A phenylalanine on a loop of the target, a PIG-L family deacetylase from the Patescibacteria group, is cradled by side chains from all three helices of a 90-residue minibinder. The structures and outcomes described here are computed predictions, and none comes from an experiment.

Target sequence: MKYLFLLAHPDDEAVAAGGTIRLLANQGDEIIVVLATSPEEKTRITEFKKSCEILGVRQFKLLKFKDGEINNKLVWGKLELQLIEQVEKYQPEAVITFDHSGWYFHLDHVGVSIAALRAVQRAKYKTQALLFILFHPPGIKIKWPYVYQKKLPVTHAVNIKNVLKQKTAAIKAHKSQYFGFLPSMLLGRMSKEYFQLVLATRKGKKWFNKSEIFKKL

Starting binder: GAEIYEAATLILEEIQKILKKKDEKKYEKNKDSFEKAKELIEELFKKGQYEILKEWAELLLDILEFLVEKYGDEGDEEVKKRIKKIKKLM

Backbone model:
């Protein structure tokens, strides 16, 4: 199956879904990562390529928005048009992106989530499923202001224990980002990754009801 | 579980000490992030998630060792001794 991950910055692929990506690649799925931003530093691009190699990402693309630029609805419209282009180009069976909270209201994550949802709905190519990656750490009480005020329902979990070493190696490839936001790197090193199946065709629903990797909750 | 919680806490403190001494601007920029990381470590310990807390301590230790190599510290032997002591808790 072909998966298109629509994410924001170099390191999101490792932190958000590195375990899931590695497991899908292990079973022969085709993984494509599109980042909305392109960093100015070549070091970040090199680190991202190394992370993709570790995770088994087949293809990647960095769009031309700057870090922090995806922070208002005017830019989200421009991003939506480019994400439509990516969906039509790659023709994925499934699209995966951030939930609408952007995890902790990171505006680039929020913007990518909204634009990706709209791109899946508006592209001429009909994607079979859209999933959100959730920032829902079970059993952990988060006291931070403006962490998503209403949690989206978790529909699927992926047990990543068997690939946690590969996820960690991909996270560690991003050495320049060790101080970007340490809590996200820690939360990225959990035993499971959590998803919401947001939109699906009848065929897409059947796939995710039967998936050995995406365990329906 | 108490030993791994102590290890994670001590590693996070050492990371902050090195940054405060060698790159105060980066320390101040990330001060809130370190406080939030401490809260997560405490919460994970309260929930009894010791296997995950060990994974976090290992990641933090790799970050600490990266900083020791990157910045070079006049007290390298003292920091090295503290790391050795911390590893015994893990």
């Amino acid at each position: 199956m072909k998966y298109l991950f629509l994410l924001a910055h170099p390191d999101d692929e490792a932190v958000a879904a590195g375990g899931t990506i590695r497991l899908l690649a292990n079973q022969g799925d085709e993984i494509i990562v599109v980042l909305a931003t392109s960093p100015e530093e070549k070091t970040r691009i090199t680190e991202f390529k190394k992370s993709c190699e570790i995770l088994g990402v087949r293809q990647f693309k960095l769009l031309k928005f700057k870090d922090g630029e995806i922070n208002n609805k005017l830019v989200w419209g421009k991003l939506e048009l480019q994400l439509i282009e990516q969906v039509e180009k790659y023709q994925p069976e499934a699209v995966i992106t951030f939930d609408h909270s952007g995890w902790y209201f990171h505006l680039d994550h929020v913007g990518v989530s909204i634009a990706a949802l709209r791109a899946v709905q508006r592209a001429k190519y009909k994607t079979q499923a859209l999933l959100f990656i959730l920032f829902h750490p079970p059993g952990i009480k988060i006291k931070w202001p403006y962490v998503y005020q209403k949690k989206l329902p978790v529909t699927h979990a992926v047990n990543i224990k068997n690939v946690l070493k590969q996820k960690t190696a991909a996270i560690k490839a991003h050495k320049s980002q060790y101080f970007g936001f340490l809590p996200s790197m820690l939360l990225g090193r959990m035993s499971k990754e959590y998803f919401q199946l947001v939109l699906a065709t009848r065929k897409g629903k059947k796939w995710f009801n039967k998936s050995e990797i995406f365990k329906k909750l | 579980g108490a030993e791994i919680y102590e290890a994670a806490t001590l590693i996070l403190e050492e990371i902050q000490k090195i940054l405060k001494k060698k790159d105060e601007k980066k320390y101040e920029k990330n001060k809130d992030s370190f406080e939030k990381a401490k809260e997560l470590i405490e919460e994970l310990f309260k929930k009894g998630q010791y296997e995950i807390l060990k994974e976090w301590a290992e990641l933090l230790l790799d970050i600490l060792e990266f900083l020791v190599e990157k910045y070079g510290d006049e007290g390298d032997e003292e920091v090295k001794k503290r790391i050795k002591k911390i590893k015994k808790l893990m």

Below, residues numbered above 100, such as that phenylalanine, F179, belong to the target, and the rest to the binder. Each design is made from and compared with the reference, the best design so far, initially the starting binder.

## Design 1: K36L

Binder K36, in helix 2, lies against target W144 and F181. Does K36L help or harm binding?

It is predicted to harm it. Leucine keeps W144 and reaches I142 and P183 but leaves F181, while E39 and L40 lose their hold on W144. Lysine's long, flexible chain may fit these aromatic rings better.

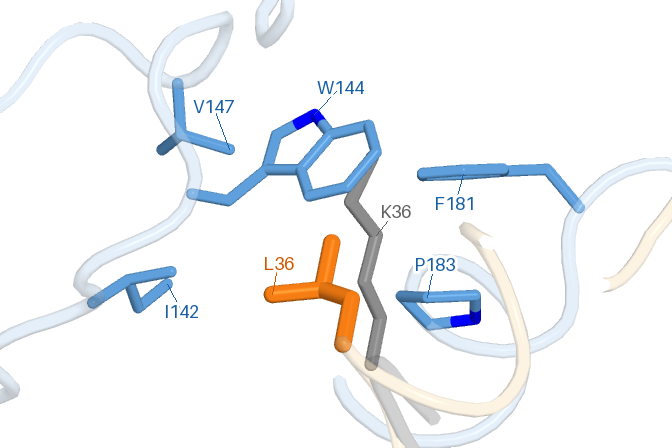
K36L near I142, W144, F181 and P183, with the old side chain gray, the new one orange and target residues blue. Only one of the repeated predictions is pictured each time, with dashes for its possible hydrogen bonds; a bond that most other predictions lack is treated as absent in the text.

## Design 2: L59M

L59, in helix 3, touches target M185 and R189. What happens to binding with L59M?

Predicted binding stays put, so leucine remains. Methionine also reaches I171 and Y178, but E55 loses its packing against R189, perhaps offsetting the gain.

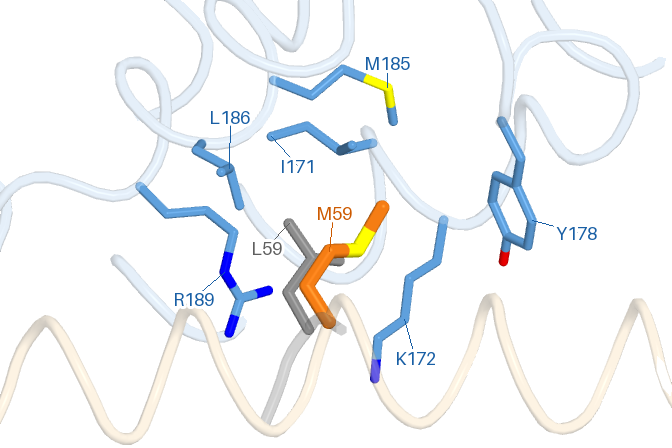
L59M among target I171, Y178, M185 and R189.

## Design 3: K36V

K36 still spans target W144 and F181. How does predicted affinity respond to K36V?

It falls. Valine touches W144 and P183 but, like leucine, gives up F181, and the E39 hydrogen bond to W144 disappears again. Shorter, branched hydrophobic side chains seem poor substitutes here.

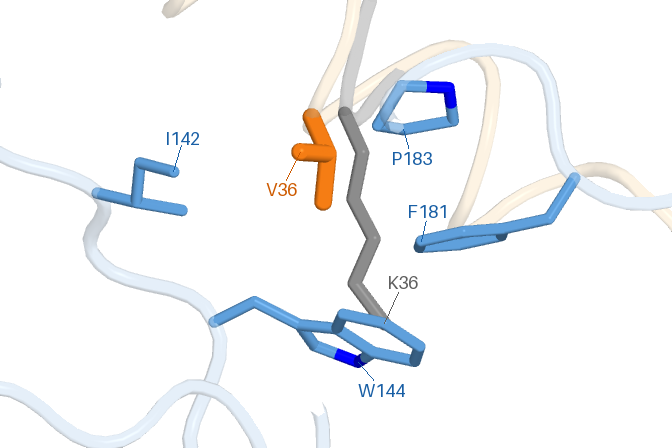
K36V beside target W144, F181 and P183.

## Design 4: E55V

E55, in helix 3, touches target L164 and holds R189 through packing, a salt bridge and a backbone hydrogen bond. Would E55V destabilise the complex?

Yes, the prediction is far worse. The binder cannot be placed reliably, so its new contacts are unknown. A branched, nonpolar side chain may be ill suited beside the charged R189.

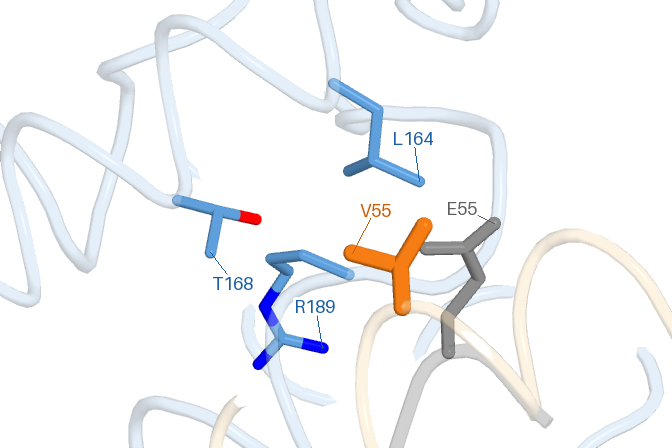
E55V with target L164, T168 and R189.

## Design 5: L44V

L44, in helix 2, rests on target I140. Would L44V make the binder better?

Probably, yes, and this design becomes the reference. The smaller valine only grazes I140, so the contacts do not explain the gain.

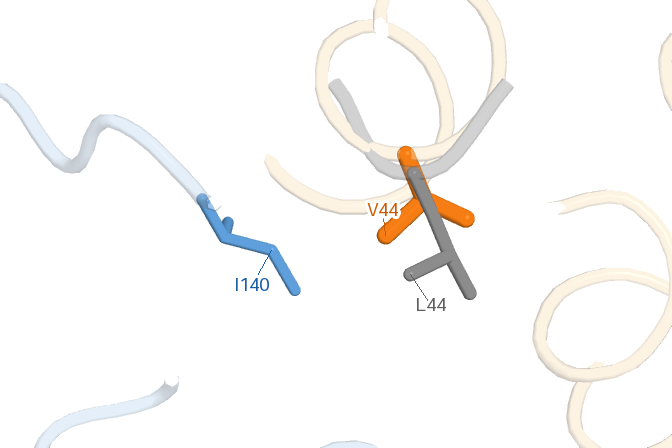
L44V next to target I140.

## Design 6: K47Q

K47, in helix 2, just brushes target G139. Does K47Q improve binding?

No, modelled binding stays about the same, and lysine is kept. Glutamine hydrogen-bonds to the G139 backbone while E43 loses its bond to the K141 backbone, plausibly an even trade.

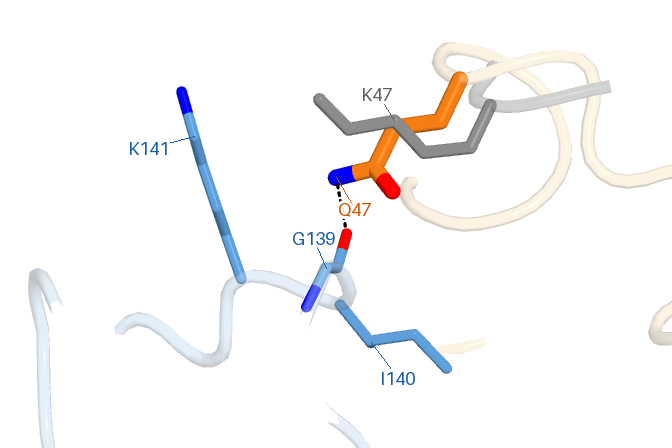
K47Q beside target G139, I140 and K141.

## Design 7: E55N

E55 still contacts target L164 and pairs with R189. Does E55N help or harm binding?

Neither, really, in the prediction, so the reference stands. Asparagine retains only the backbone hydrogen bond to R189. The salt bridge thus looks dispensable, suggesting that valine's trouble lies in its shape or lack of polarity.

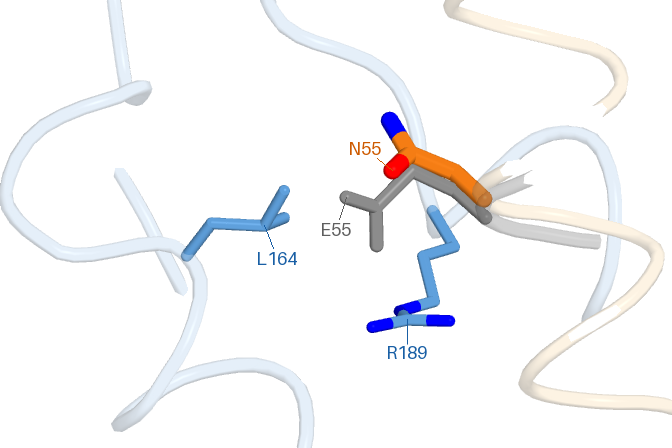
E55N with target L164 and R189.

## Design 8: N30D

N30, in helix 2, sits against target F179. What does N30D do to binding?

Predicted binding decreases. Aspartate still touches F179, but S33 loses F181, even as K36 gains P183 and L40 gains L186. A negative charge may be unwelcome against the nonpolar F179 ring.

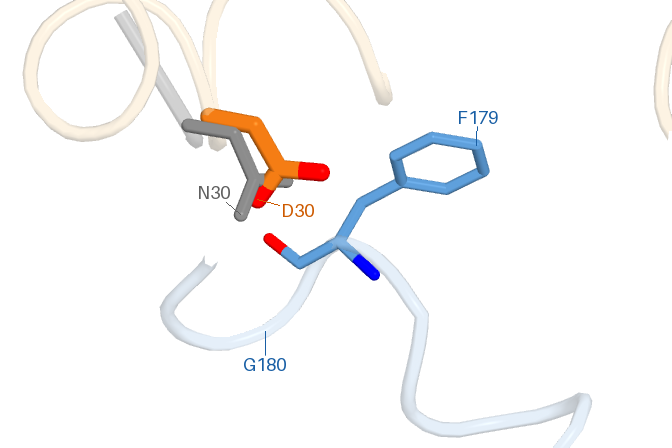
N30D near target F179 and G180.

## Design 9: I52F and W56M

In helix 3, I52 touches target M190, while W56 lies on L186 and L187 and hydrogen-bonds to the L186 backbone. How does predicted affinity move with I52F and W56M together?

It rises sharply, and both changes enter the reference. F52 reaches L187, R189 and M190, while M56 keeps contact with L186. Q49 gains I140, E51 forms a salt bridge with K161, and L40 shifts from I142, W144 and P183 to L186. The slimmer methionine may make room for phenylalanine on this largely hydrophobic patch, though neither change can be credited alone.

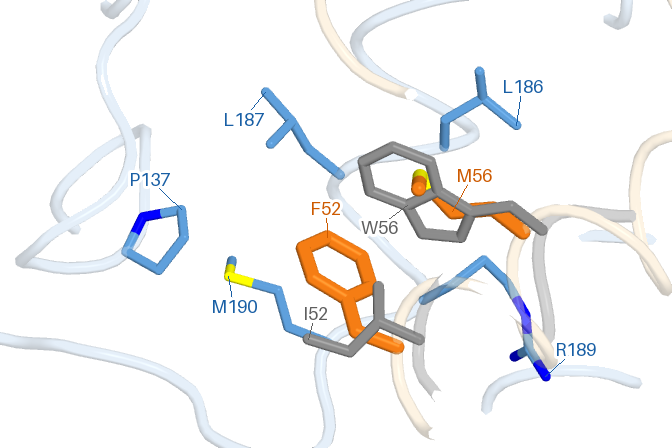
I52F and W56M against target L186, L187, R189 and M190.

## Design 10: S33A

S33, in helix 2, touches target F181 and hydrogen-bonds to the L182 backbone. Would you expect S33A to destabilise the complex?

Yes, the complex is likely destabilised. Alanine touches P183 instead, and K36 also slips off F181. New hydrogen bonds from N30 and E43 to the target backbone apparently cannot make up for serine's small, polar fit.

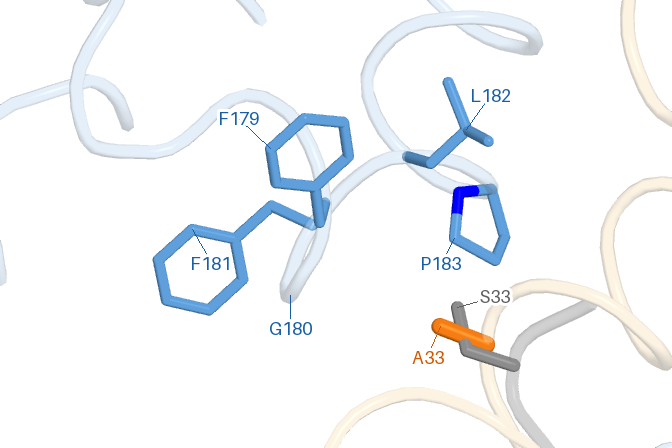
S33A near target F181, L182 and P183.

## Design 11: S33V and I63L

S33 meets target F181 and L182, and I63, in helix 3, rests on Y178 and F179. Would S33V with I63L make the binder better?

Probably not; it looks far worse. V33 touches L182 and P183 without the hydrogen bond or F181, and L63 loses F179. The E39 bond to W144 and the E51 bridge to K161 also go. A looser grip on both target phenylalanines may be responsible, but each change's share is unknown.

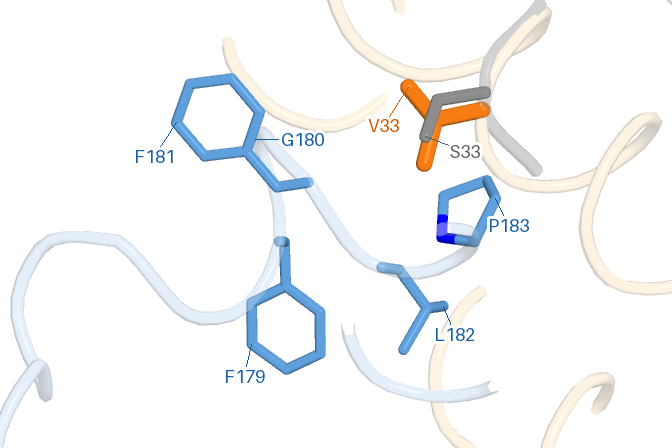
S33V near target F179, F181, L182 and P183.

## Design 12: M56F

M56 lies on target L186, one helical turn from binder F52. Does M56F strengthen binding?

No, predicted binding is much worse. F56 still touches L186, but F52 loses L187 and R189, and new contacts from E58 and L59 do not compensate. A rigid ring at 56 probably crowds F52.

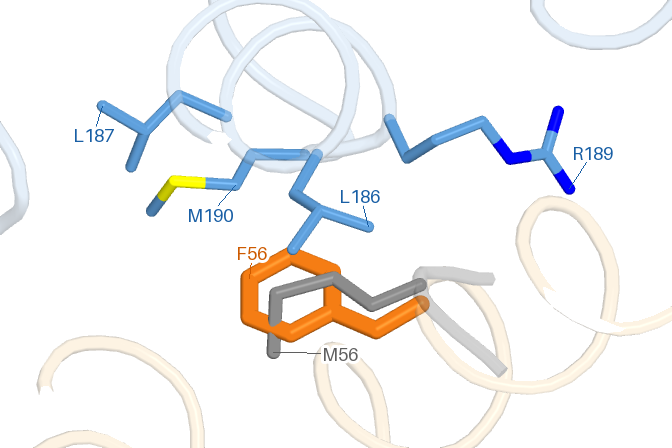
M56F among target L186, L187, R189 and M190.

## Design 13: K47N

K47 now leans on target I140. Does K47N help or harm binding?

Neither, by this prediction, and lysine stays. Asparagine keeps I140 and hydrogen-bonds to the G139 backbone, but E43 leaves I140 and K141, and E51 loses K161. Gains and losses may cancel.

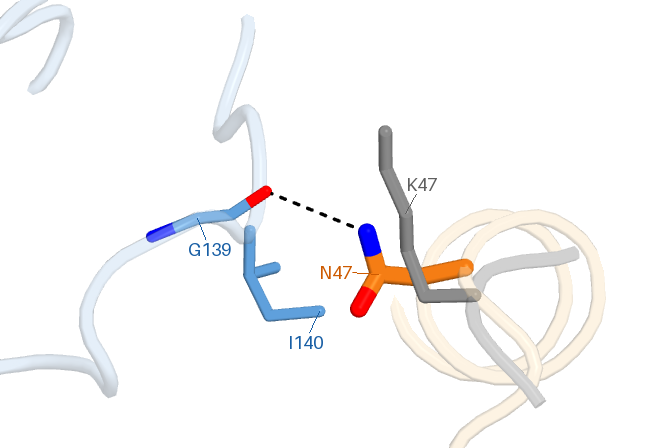
K47N beside target G139 and I140.

## Design 14: E55N

E55, now flanked by F52 and M56, still touches target L164 and forms its salt bridge with R189. What happens to binding with E55N here?

Predicted binding increases, making this the reference. N55 keeps the packing and backbone hydrogen bond to R189 and adds a bond to that residue's backbone. Q49 bonds to the P138 backbone, F52 reaches P137 and K36 reaches P183, although S33 and E39 lose their hydrogen bonds. Since the same change is neutral in design 7, its value probably depends on the new neighbours.

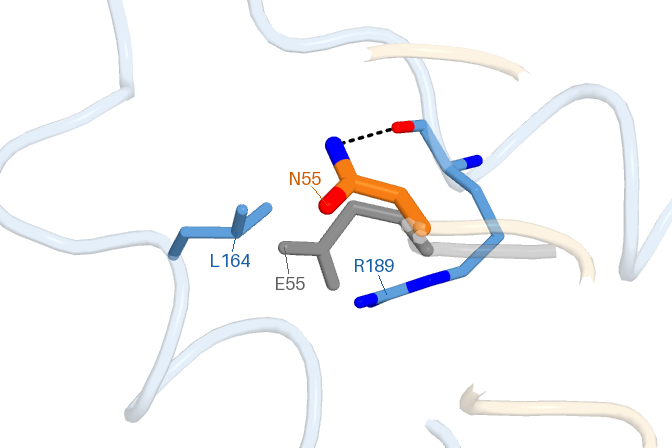
E55N beside target L164 and R189.

## Design 15: N30D and A37S

In helix 2, N30 now only skims target F179, and A37 sits on L182. How do N30D and A37S together affect predicted affinity?

It falls. D30 contacts F179 and S37 keeps L182, but S33 and K36 both lose F181, and F52 loses P137, despite some new contacts elsewhere. The resemblance to design 8 points tentatively to the aspartate.

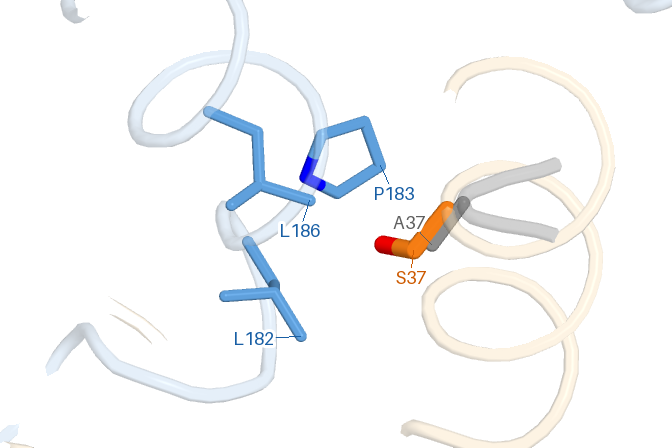
A37S with target L182, P183 and L186.

## Design 16: K47S

K47 still rests on target I140. Would K47S destabilise the complex?

No, stability likely stays the same, and the reference is unchanged. Serine hardly reaches G139 and I140. S33 and E39 regain their hydrogen bonds, while K36 loses P183 and L40 loses L186. Position 47 seems to accept various polar side chains.

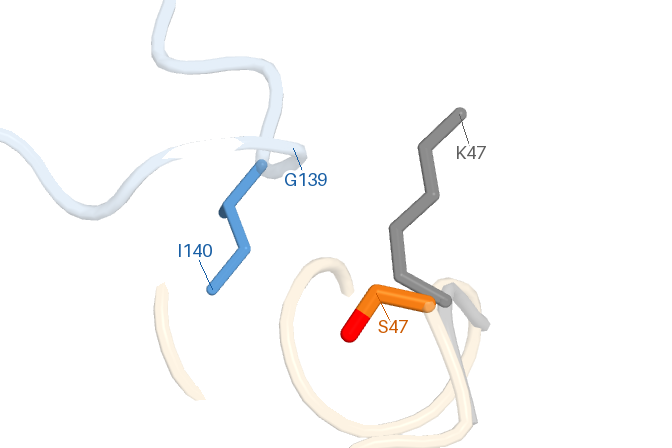
K47S near target G139 and I140.

## Design 17: A37S

A37 sits against target L182. Would A37S alone make the binder better?

Probably not; it looks unchanged, so alanine stays. Serine lightly brushes L182, P183 and L186, while Q49 loses its P138 bond and F52 loses L187. This tolerance suggests that N30D causes the drop in design 15.

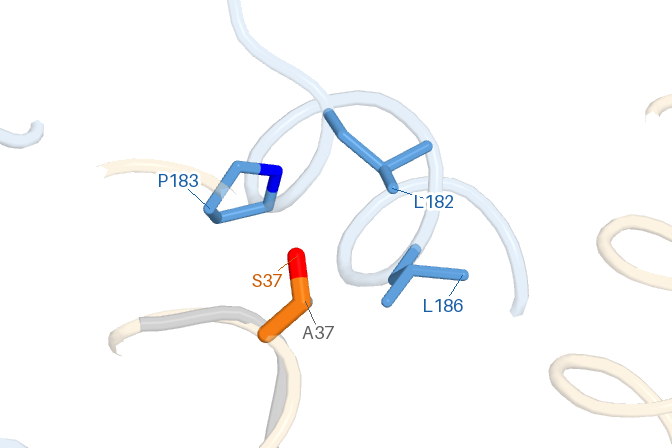
A37S beside target L182, P183 and L186.

## What this target wants

The best overall is design 14, which carries L44V, I52F, E55N and W56M. It is predicted to bind far better than the starting binder, with a confidently modelled interface.

Final binder: GAEIYEAATLILEEIQKILKKKDEKKYEKNKDSFEKAKELIEEVFKKGQYEFLKNMAELLLDILEFLVEKYGDEGDEEVKKRIKKIKKLM

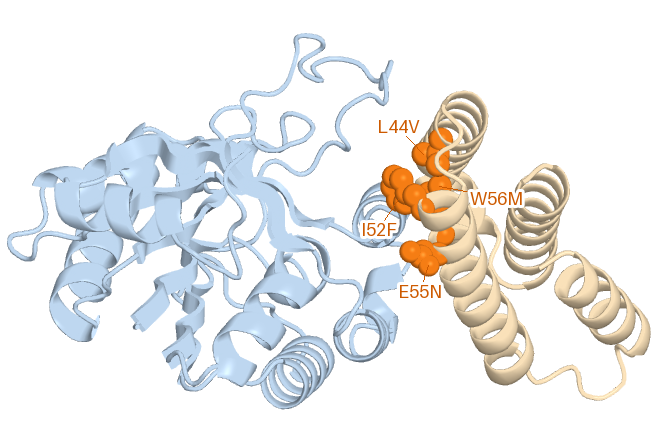
The final complex, with the target pale blue, the binder pale orange and side chains that differ from the start as orange spheres.

The predictions favor a largely hydrophobic cradle for target F179, built from I15, L19, K26, F34, I63 and L67, though most of these positions are untested. L40, L59 and L60 cover the target's hydrophobic stretch from L182 to L187, and D62 pairs with K172. Near F181, the favored side chains are a small, polar serine at 33 and a long lysine at 36: every design that loses either one's contact with F181 fares worse.

Around target L186 to M190, the predictions favor an aromatic ring at 52 together with flexible methionine at 56 and, in their company, asparagine at 55. Valine is preferred to leucine at 44, while 47 tolerates several polar residues, 37 serine and 59 methionine. They argue against aspartate at 30, alanine at 33, S33V paired with I63L, leucine or valine at 36, valine at 55, and phenylalanine at 56 beside F52.